Q: The target is a DUF2087 domain-containing protein from a Bacteroidota bacterium.

Target sequence: MTWEALLEKIEKRFGTSPSEEALLFLIGLNELGGWPAGEERQVKADLIRLGTAVLLCRAGYLERTGTDAEGWPVYERRAPLPPWPAAQQRRFLREAILSYFAEIGEL

Starting binder sequence: SRAERARAERFRRRVEEALEEVGGEFGEHAARVVRSLLFLVFDVDAEESPEDRRALREDLRADRDYLSRRGQAREVRRAVIRLAVR

Structure prediction before any mutation:
């Protein structure tokens, strides 16, 4: 499934499509073990960051090393990110998002 | 604006249809949490006063606590994902 096909399917169902950040938010939500506390905007930003870290970990660029005092996964760099142009980084991220949802059985 | 309200209302109807597709497996607490998260995911604002939003957030906190005490938090979070991307 392509990125565009996914967004089209969702737009057909809901009349709007999510941003990349919204999909990263969902990934973070799926990987966090509880309900995050705090302001909605702050929580959304934290979950987007977590979702991004999850994808980078699956790709081998980060590794999960523990859990912080608030219950959030902690990641450390495992390998440097390739020096990709911005367009290639976007393609990488979109493919990583698609692969994540396919692997968990939701695509 | 009038167009924004119309868009939000159409989205609300679609969310209710999606909740119906999963049948009656959700209790009232879970349904409210799933609905709220779908609005957050799709970045759709209802036209509500700051007071109404604050009250809604407090009610949702209670719903989330209820779900956690019953061991249902993961199931509900997974339902949000299923409804959003399937």
């Amino acid at each position: 499934m392509t990125w565009e096909a996914l967004l089209e399917k969702i737009e057909k169902r809901f009349g709007t499509s999510p941003s990349e950040e919204a999909l990263l938010f969902l990934i973070g939500l799926n990987e966090l073990g509880g309900w995050p506390a705090g302001e909605e905007r702050q929580v959304k930003a934290d979950l987007i960051r977590l979702g991004t870290a999850v994808l980078l970990c699956r790709a081998g660029y980060l590794e999960r090393t523990g859990t912080d005092a608030e219950g959030w996964p902690v990641y450390e760099r495992r390998a440097p990110l390739p020096p990709w142009p911005a367009a290639q980084q976007r393609r990488f991220l979109r493919e990583a998002i698609l692969s994540y949802f396919a692997e968990i059985g939701e695509l | 604006s009038r167009a924004e309200r119309a868009r939000a209302e159409r989205f609300r109807r679609r969310v209710e249809e999606a909740l119906e597709e999963v049948g009656g497996e959700f209790g009232e607490h879970a349904a409210r949490v799933v609905r709220s998260l779908l609005f957050l995911v799709f970045d759709v604002d209802a036209e509500e006063s700051p007071e109404d939003r604050r009250a809604l957030r407090e009610d949702l906190r209670a719903d989330r606590d209820y779900l956690s005490r019953r061991g249902q938090a993961r199931e509900v979070r997974r339902a949000v994902i299923r409804l959003a991307v399937r």

A: All structures here, and all judgments that binding rises, falls or holds, are computed rather than measured.

Q: In the binder's fourth helix, Ala73 touches target Trp35, and Ile81 touches target Leu26, Asn30 and Phe101. Do Ala73Ser and Ile81Leu leave binding intact?

A: No, predicted binding is severely impaired. No reliable bound structure emerges to show which edit matters. The starting design remains the reference, the best so far.

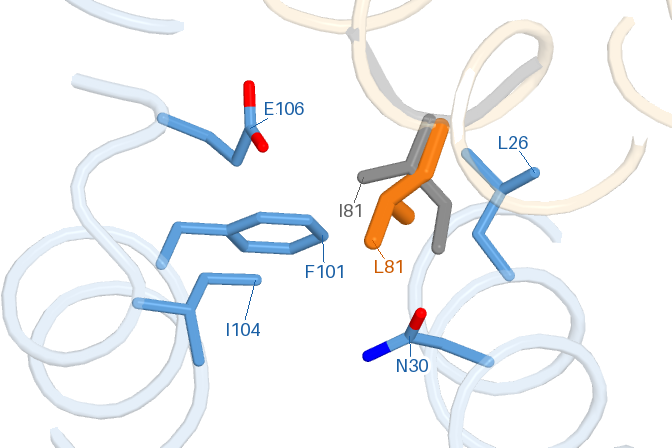
Ile81Leu near target Leu26, Asn30 and Phe101, with the old side chain gray, the new orange and target residues blue. Here and below, any dashes link polar atoms that lie close in one sampled model; the discussion ignores those that don't recur across predictions.

Q: Binder Val41, in helix two, contacts target Phe25 and Leu26. Binder Arg77 lies against target Leu29, Gly34 and Trp35 and hydrogen-bonds to nearby backbone. Do Val41Phe, Ala73Leu and Arg77Ile improve complementarity?

A: No, predicted binding worsens greatly. Phe41 adds target Leu29, but positions 73 and 77 both leave target Trp35, and isoleucine cannot supply arginine's hydrogen bonds. Those losses may contribute.

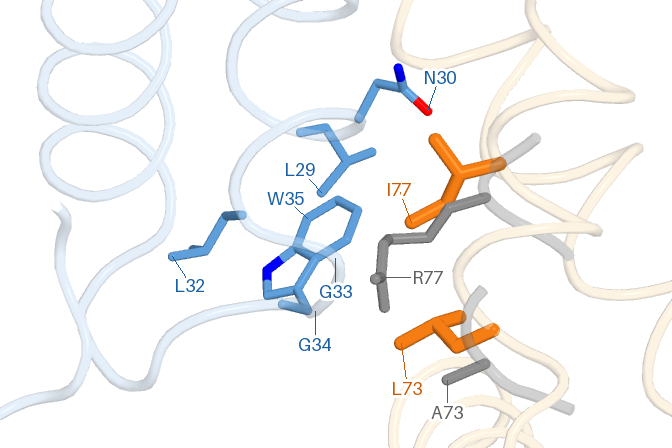
Arg77Ile and Ala73Leu near target Leu29, Gly34 and Trp35.

Q: Binder Arg14, in helix one, contacts target Arg13 and Phe14. Binder Arg64, in helix three, touches and hydrogen-bonds to target Trp35, while binder Arg82 grazes target Arg13 and Glu106. Do Arg14Trp, Arg64Leu and Arg82Glu strengthen or weaken binding?

A: They are predicted to weaken it sharply. The model finds no convincing placement, leaving the cause unresolved.

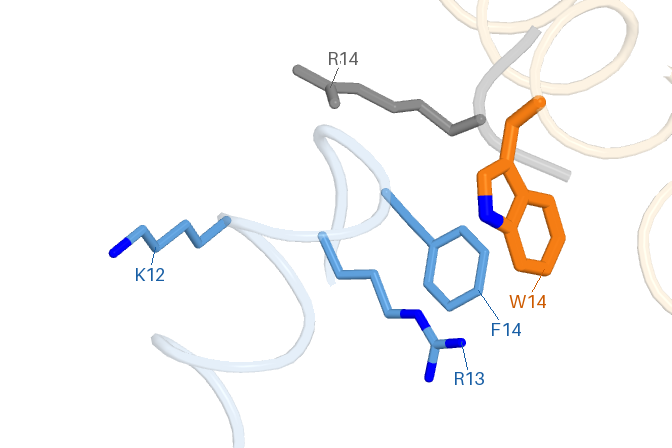
Arg14Trp, overlaid on the reference pose, near target Arg13 and Phe14.

Q: The binder's terminal Arg86 forms a salt bridge with target Glu106 and a hydrogen bond to target Gly105's backbone. Does binding survive Arg86Tyr intact?

A: No, it weakens in the prediction. Tyrosine keeps the hydrogen bond and still touches Glu106, but loses the salt bridge. An aromatic ring may be a poor partner for that carboxylate.

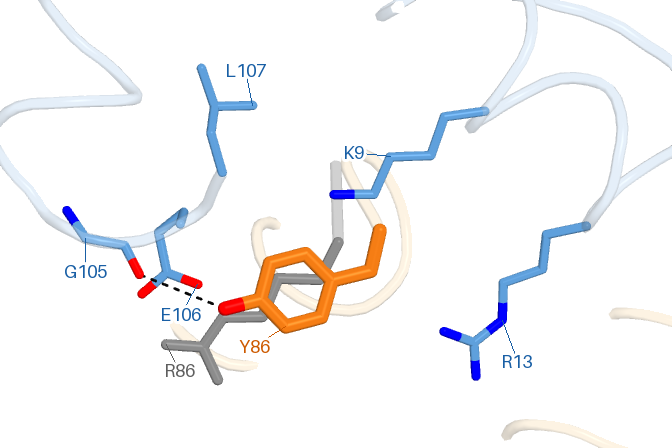
Arg86Tyr near target Gly105 and Glu106.

Q: Binder Leu37, in helix two, touches target Trp35, and binder Ser68, in helix three, hydrogen-bonds to it. The binder's loop residue Ala46 has no consistent partner. Do Leu37Tyr, Ala46Arg and Ser68Glu leave binding intact?

A: Yes, and predicted binding improves, making this the reference. Tyr37 spans target Phe25, Leu29 and Trp35, Glu68 both hydrogen-bonds to Trp35 and rests against it, and Arg46 remains unengaged. Fuller coverage of this hydrophobic patch plausibly helps, though no edit is isolated.

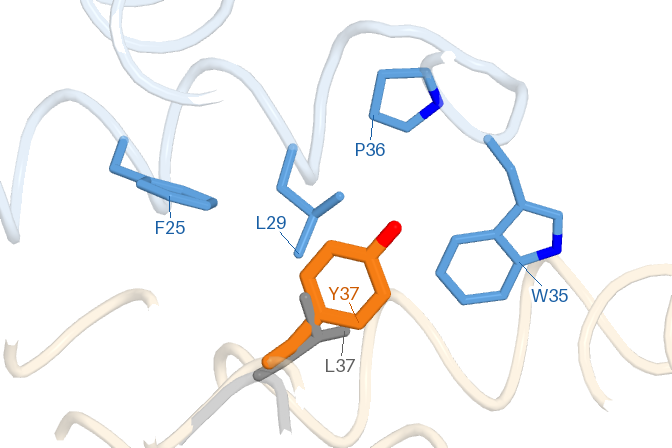
Leu37Tyr near target Phe25, Leu29 and Trp35.

Q: Binder Phe11, in helix one, contacts target Phe14 and Thr16, and binder Val80, in helix four, meets target Leu29. Do Phe11Ile and Val80Trp improve the fit?

A: No, modelled binding worsens. Ile11 keeps only Thr16, Trp80 meets target Leu26, and the binder shifts, taking Tyr37 off target Phe25 and Trp35. Tryptophan's bulk may drive the displacement.

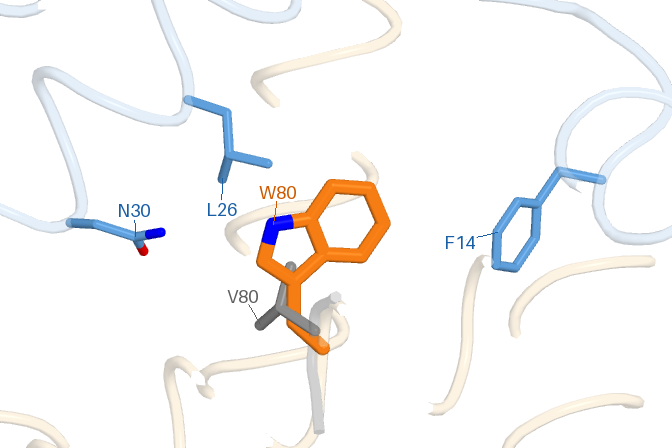
Val80Trp near target Leu26 and Asn30, with the old binder overlaid on the new pose.

Q: Binder Arg14 now also hydrogen-bonds to the backbone of target Lys12 and Arg13, while Ile81 keeps its partners. Do Arg14Ala and Ile81Leu strengthen or weaken binding?

A: They are predicted to strengthen it, and both join the reference. Ala14 retains only target Phe14, while Leu81 adds target Ile104 and Glu106. Leucine's shape may fit better, or removing a positive charge beside target Arg13 may help.

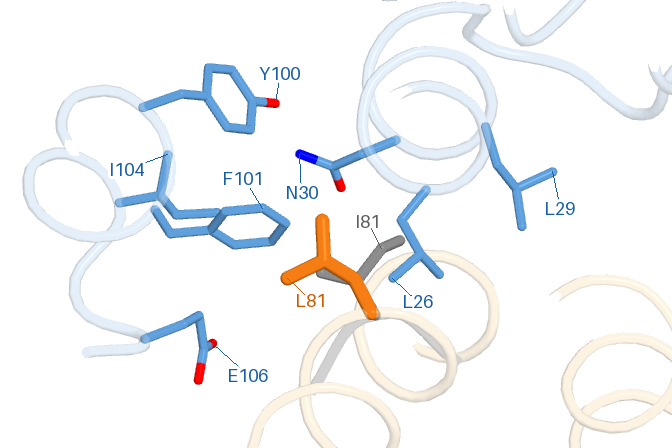
Ile81Leu near target Leu26, Phe101, Ile104 and Glu106.

Q: Binder Phe11 touches target Phe14, binder Val33 touches target Trp35, and Leu81 occupies that largely hydrophobic site. Does binding survive Phe11Tyr, Val33Pro and Leu81Tyr intact?

A: No, predicted binding falls steeply, with no dependable complex. Proline could disrupt helix two, or tyrosine could crowd the site at 81, but the effects cannot be separated.

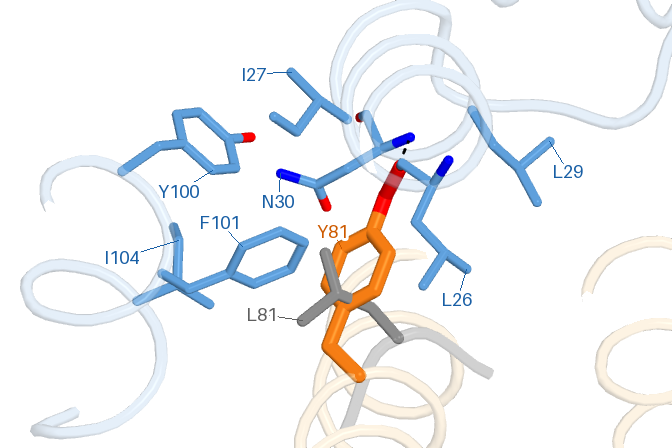
Leu81Tyr near target Leu26, Asn30 and Phe101.

Q: Binder Val41 sits against target Ala22, Phe25 and Leu26. Does Val41Ala leave binding intact?

A: Yes, and computed binding improves, so this mutant becomes the reference. Alanine keeps Phe25 and Leu26, while binder Phe11 regains target Thr16. A small, helix-friendly side chain may let the binder settle more comfortably.

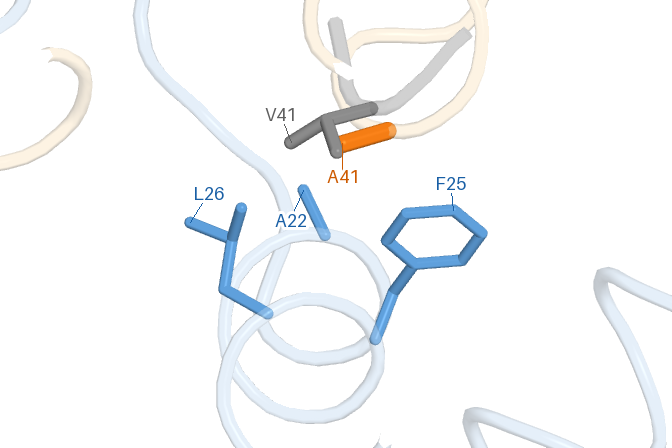
Val41Ala near target Ala22, Phe25 and Leu26.

Q: Binder Arg86 now bonds through backbone to target Arg13, bringing like charges together. Does Arg86Asn improve complementarity?

A: No, predicted binding is essentially unchanged, and the reference stays. Asparagine keeps that bond, removes the charge and hydrogen-bonds to target Glu106. Apparently a positive charge is dispensable here.

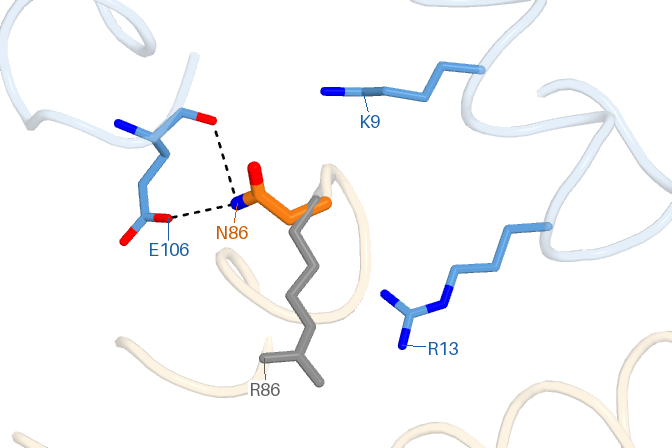
Arg86Asn near target Arg13 and Glu106.

Q: In helix three, binder Arg57 has no stable partner, while Arg64 touches target Trp35 and hydrogen-bonds to target Pro36's backbone. Do Arg57Leu and Arg64Gln strengthen or weaken binding?

A: Neither; predicted binding stays about the same. Leu57 remains unengaged, and Gln64 keeps Trp35 without the hydrogen bond. Binder Tyr37 reaches Pro36, perhaps compensating.

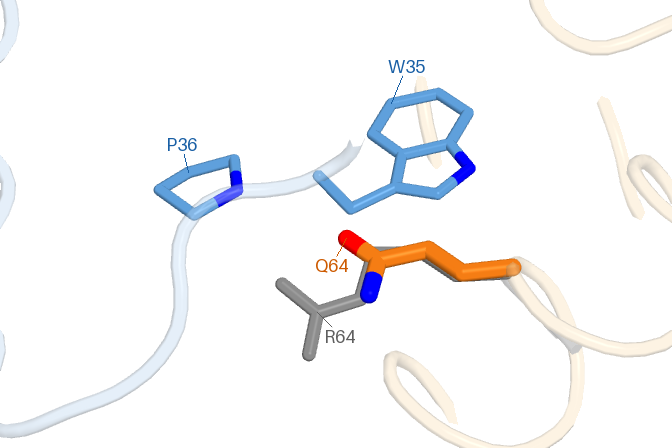
Arg64Gln near target Trp35 and Pro36.

Q: Binder Glu21, in helix one, and Asp43, in a loop, form salt bridges with target Arg13 and Lys44 respectively. Arg86 also adjoins target Arg13. Does binding survive Glu21Arg, Asp43Gly and Arg86Asn intact?

A: Yes, in the model it holds about level. Both bridges disappear and Arg21 sits near a like charge, while Asn86 bonds to target Glu106. The bridges may contribute little, as is common when water competes.

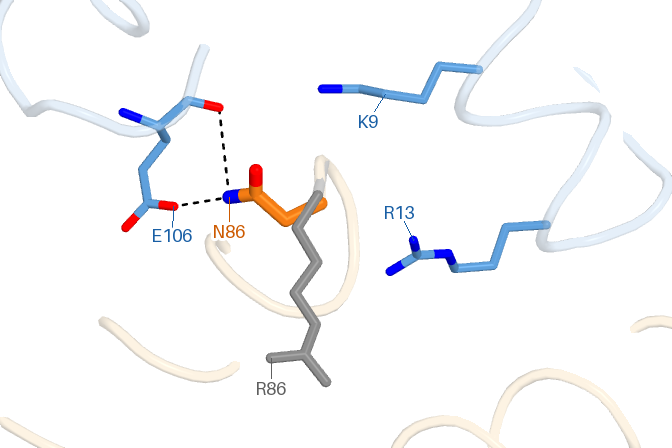
Arg86Asn beside target Lys9, Arg13 and Glu106.

Q: With binder Arg64 still against target Trp35 and Pro36, does Arg64Gln alone leave binding intact?

A: Yes, predicted binding is essentially untouched. Glutamine again keeps Trp35 and binder Tyr37 reaches Pro36, suggesting that arginine's hydrogen bond is expendable.

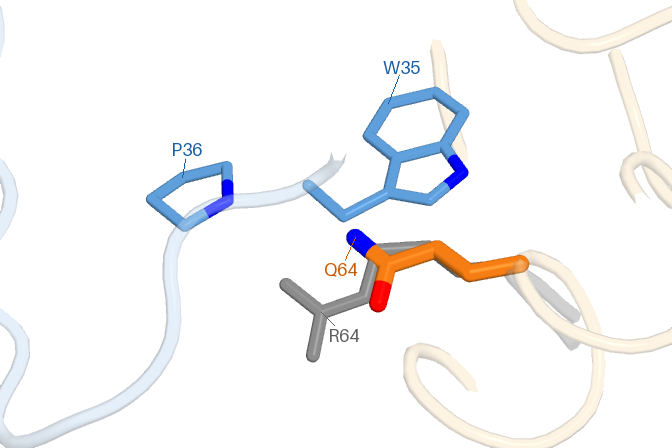
Arg64Gln beside target Trp35 and Pro36.

Q: Binder Leu83, in helix four, makes a backbone hydrogen bond to target Arg13. Does Leu83Val improve complementarity?

A: No, computed binding hardly moves. The bond persists, probably because it does not rely on the binder's side chain.

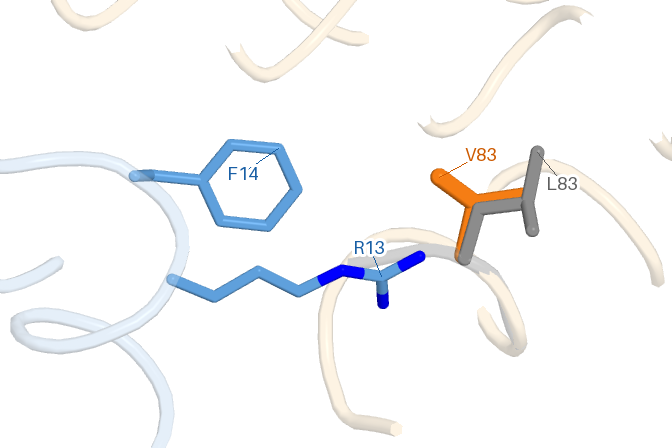
Leu83Val near target Arg13 and Phe14.

Q: Binder Ala73 still rests on target Trp35. Does Ala73Met strengthen or weaken binding?

A: It is predicted to weaken it. Methionine touches target Gly34 and Trp35, but binder Glu68 loses its hold on Trp35. The larger side chain likely disturbs the arrangement around that ring.

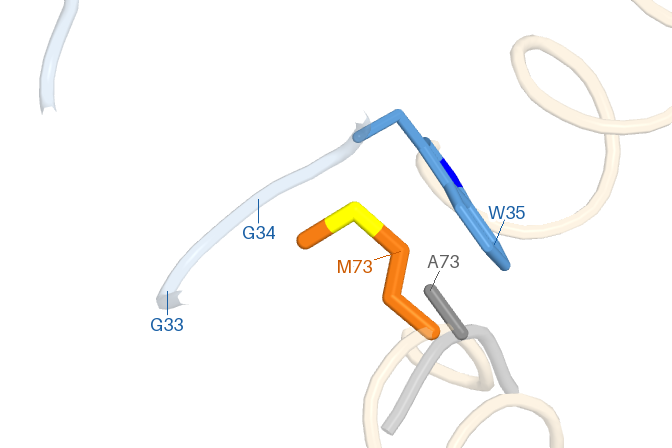
Ala73Met near target Gly34 and Trp35.

Q: At that same contact with target Trp35, does binding survive Ala73Ser intact?

A: No, predicted binding weakens. Serine hydrogen-bonds to Trp35, while binder Glu68 loses its own bond there. Even a small hydroxyl seems to upset this site, which may partly explain the first mutant.

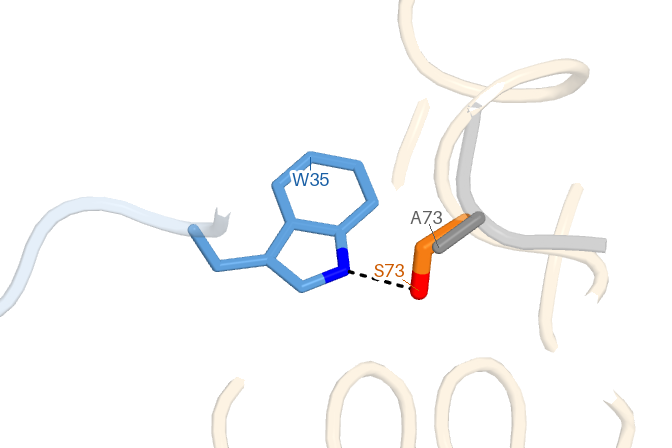
Ala73Ser beside target Trp35.

Q: Binder Ala41 contacts target Phe25 and Leu26, Arg64 contacts target Trp35 and Pro36, and binder Leu67 brushes Trp35. Do Ala41Asn, Arg64Tyr and Leu67Ala leave binding intact?

A: No, predicted binding is badly impaired, and no trustworthy complex forms. A polar amide against that hydrophobic surface is one suspect, but the other edits could matter too.

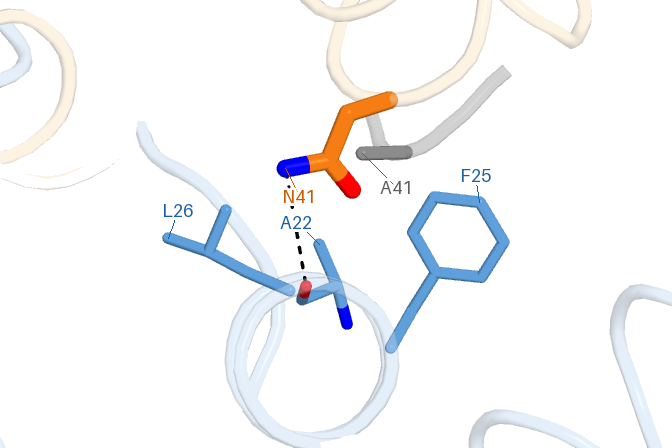
Ala41Asn near target Ala22, Phe25 and Leu26.

Q: Binder Arg64 meets target Trp35 and Pro36, and Arg86 meets target Arg13. Do Arg64Gln and Arg86Asn together improve complementarity?

A: No, modelled binding stays about the same. Gln64 keeps Trp35, and Asn86 keeps Arg13 and bonds to target Glu106. Each amide seems an adequate substitute, together as well as singly.

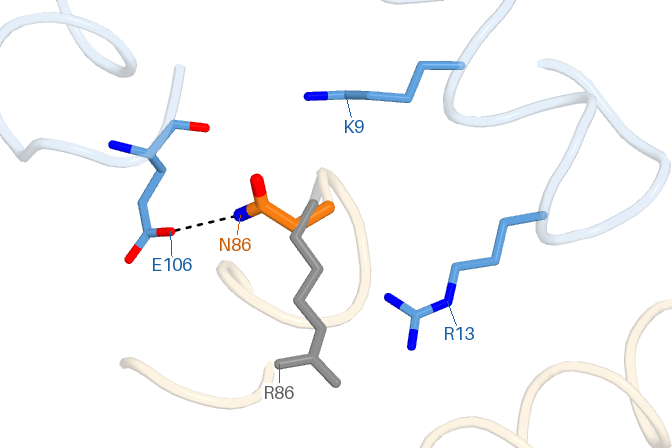
Arg86Asn with target Lys9, Arg13 and Glu106.

Q: Binder Arg12, in helix one, has no lasting target contact. Does Arg12Ala strengthen or weaken binding?

A: Neither; predicted binding is much the same. Alanine also stays clear of the target, so the position probably lies outside the interface.

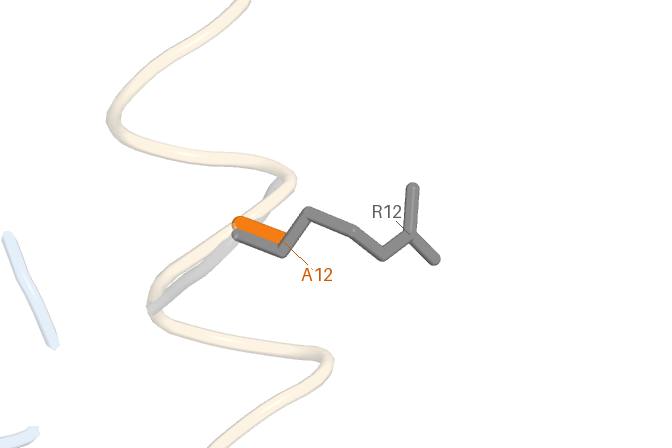
Arg12Ala, with no target residue close enough to draw.

Q: Which design is best overall?

A: The reference carrying Arg14Ala, Leu37Tyr, Val41Ala, Ala46Arg, Ser68Glu and Ile81Leu. Its modelled interface is confident, and it is predicted to bind far better than the start.

Final binder sequence: SRAERARAERFRRAVEEALEEVGGEFGEHAARVVRSYLFLAFDVDREESPEDRRALREDLRADRDYLERRGQAREVRRAVLRLAVR

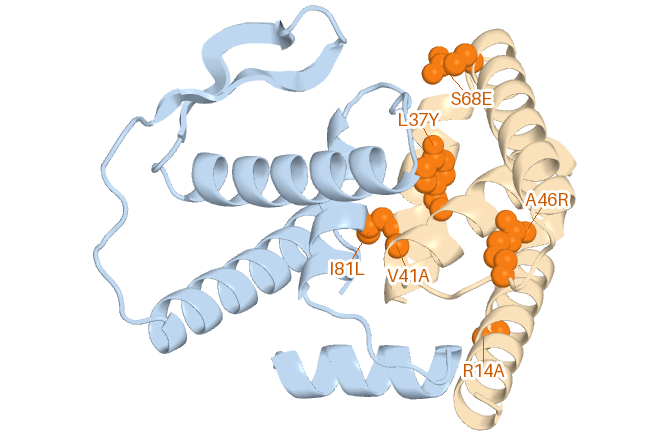
The final complex, with the target pale blue, the binder pale orange and side chains differing from the start as orange spheres.

Q: What does this target want from a binder?

A: The predictions favor closely fitted coverage of target Phe25, Leu26, Leu29 and Trp35. Single edits support a small, nonpolar alanine at binder positions 41 and 73. Combined edits point to aromatic Tyr37 across the patch, hydrogen-bonding Glu68 beside target Trp35, aliphatic Leu81 against target Leu26, Phe101 and Ile104, and small Ala14 beside target Phe14.

Binder Phe11 and Phe42 cover the area around target Thr16, Val33 and Arg77 flank target Trp35, and Arg78 pairs with target Glu106, though none is tested alone. Binder positions 64 and 86 accept glutamine and asparagine respectively, and the salt bridges from 21 and 43 appear optional.

The predictions disfavor methionine or serine at binder position 73 and tyrosine at 86. Less certainly, they argue against bulky or polar residues at 41, large aromatics at 80 and 81, and proline at 33.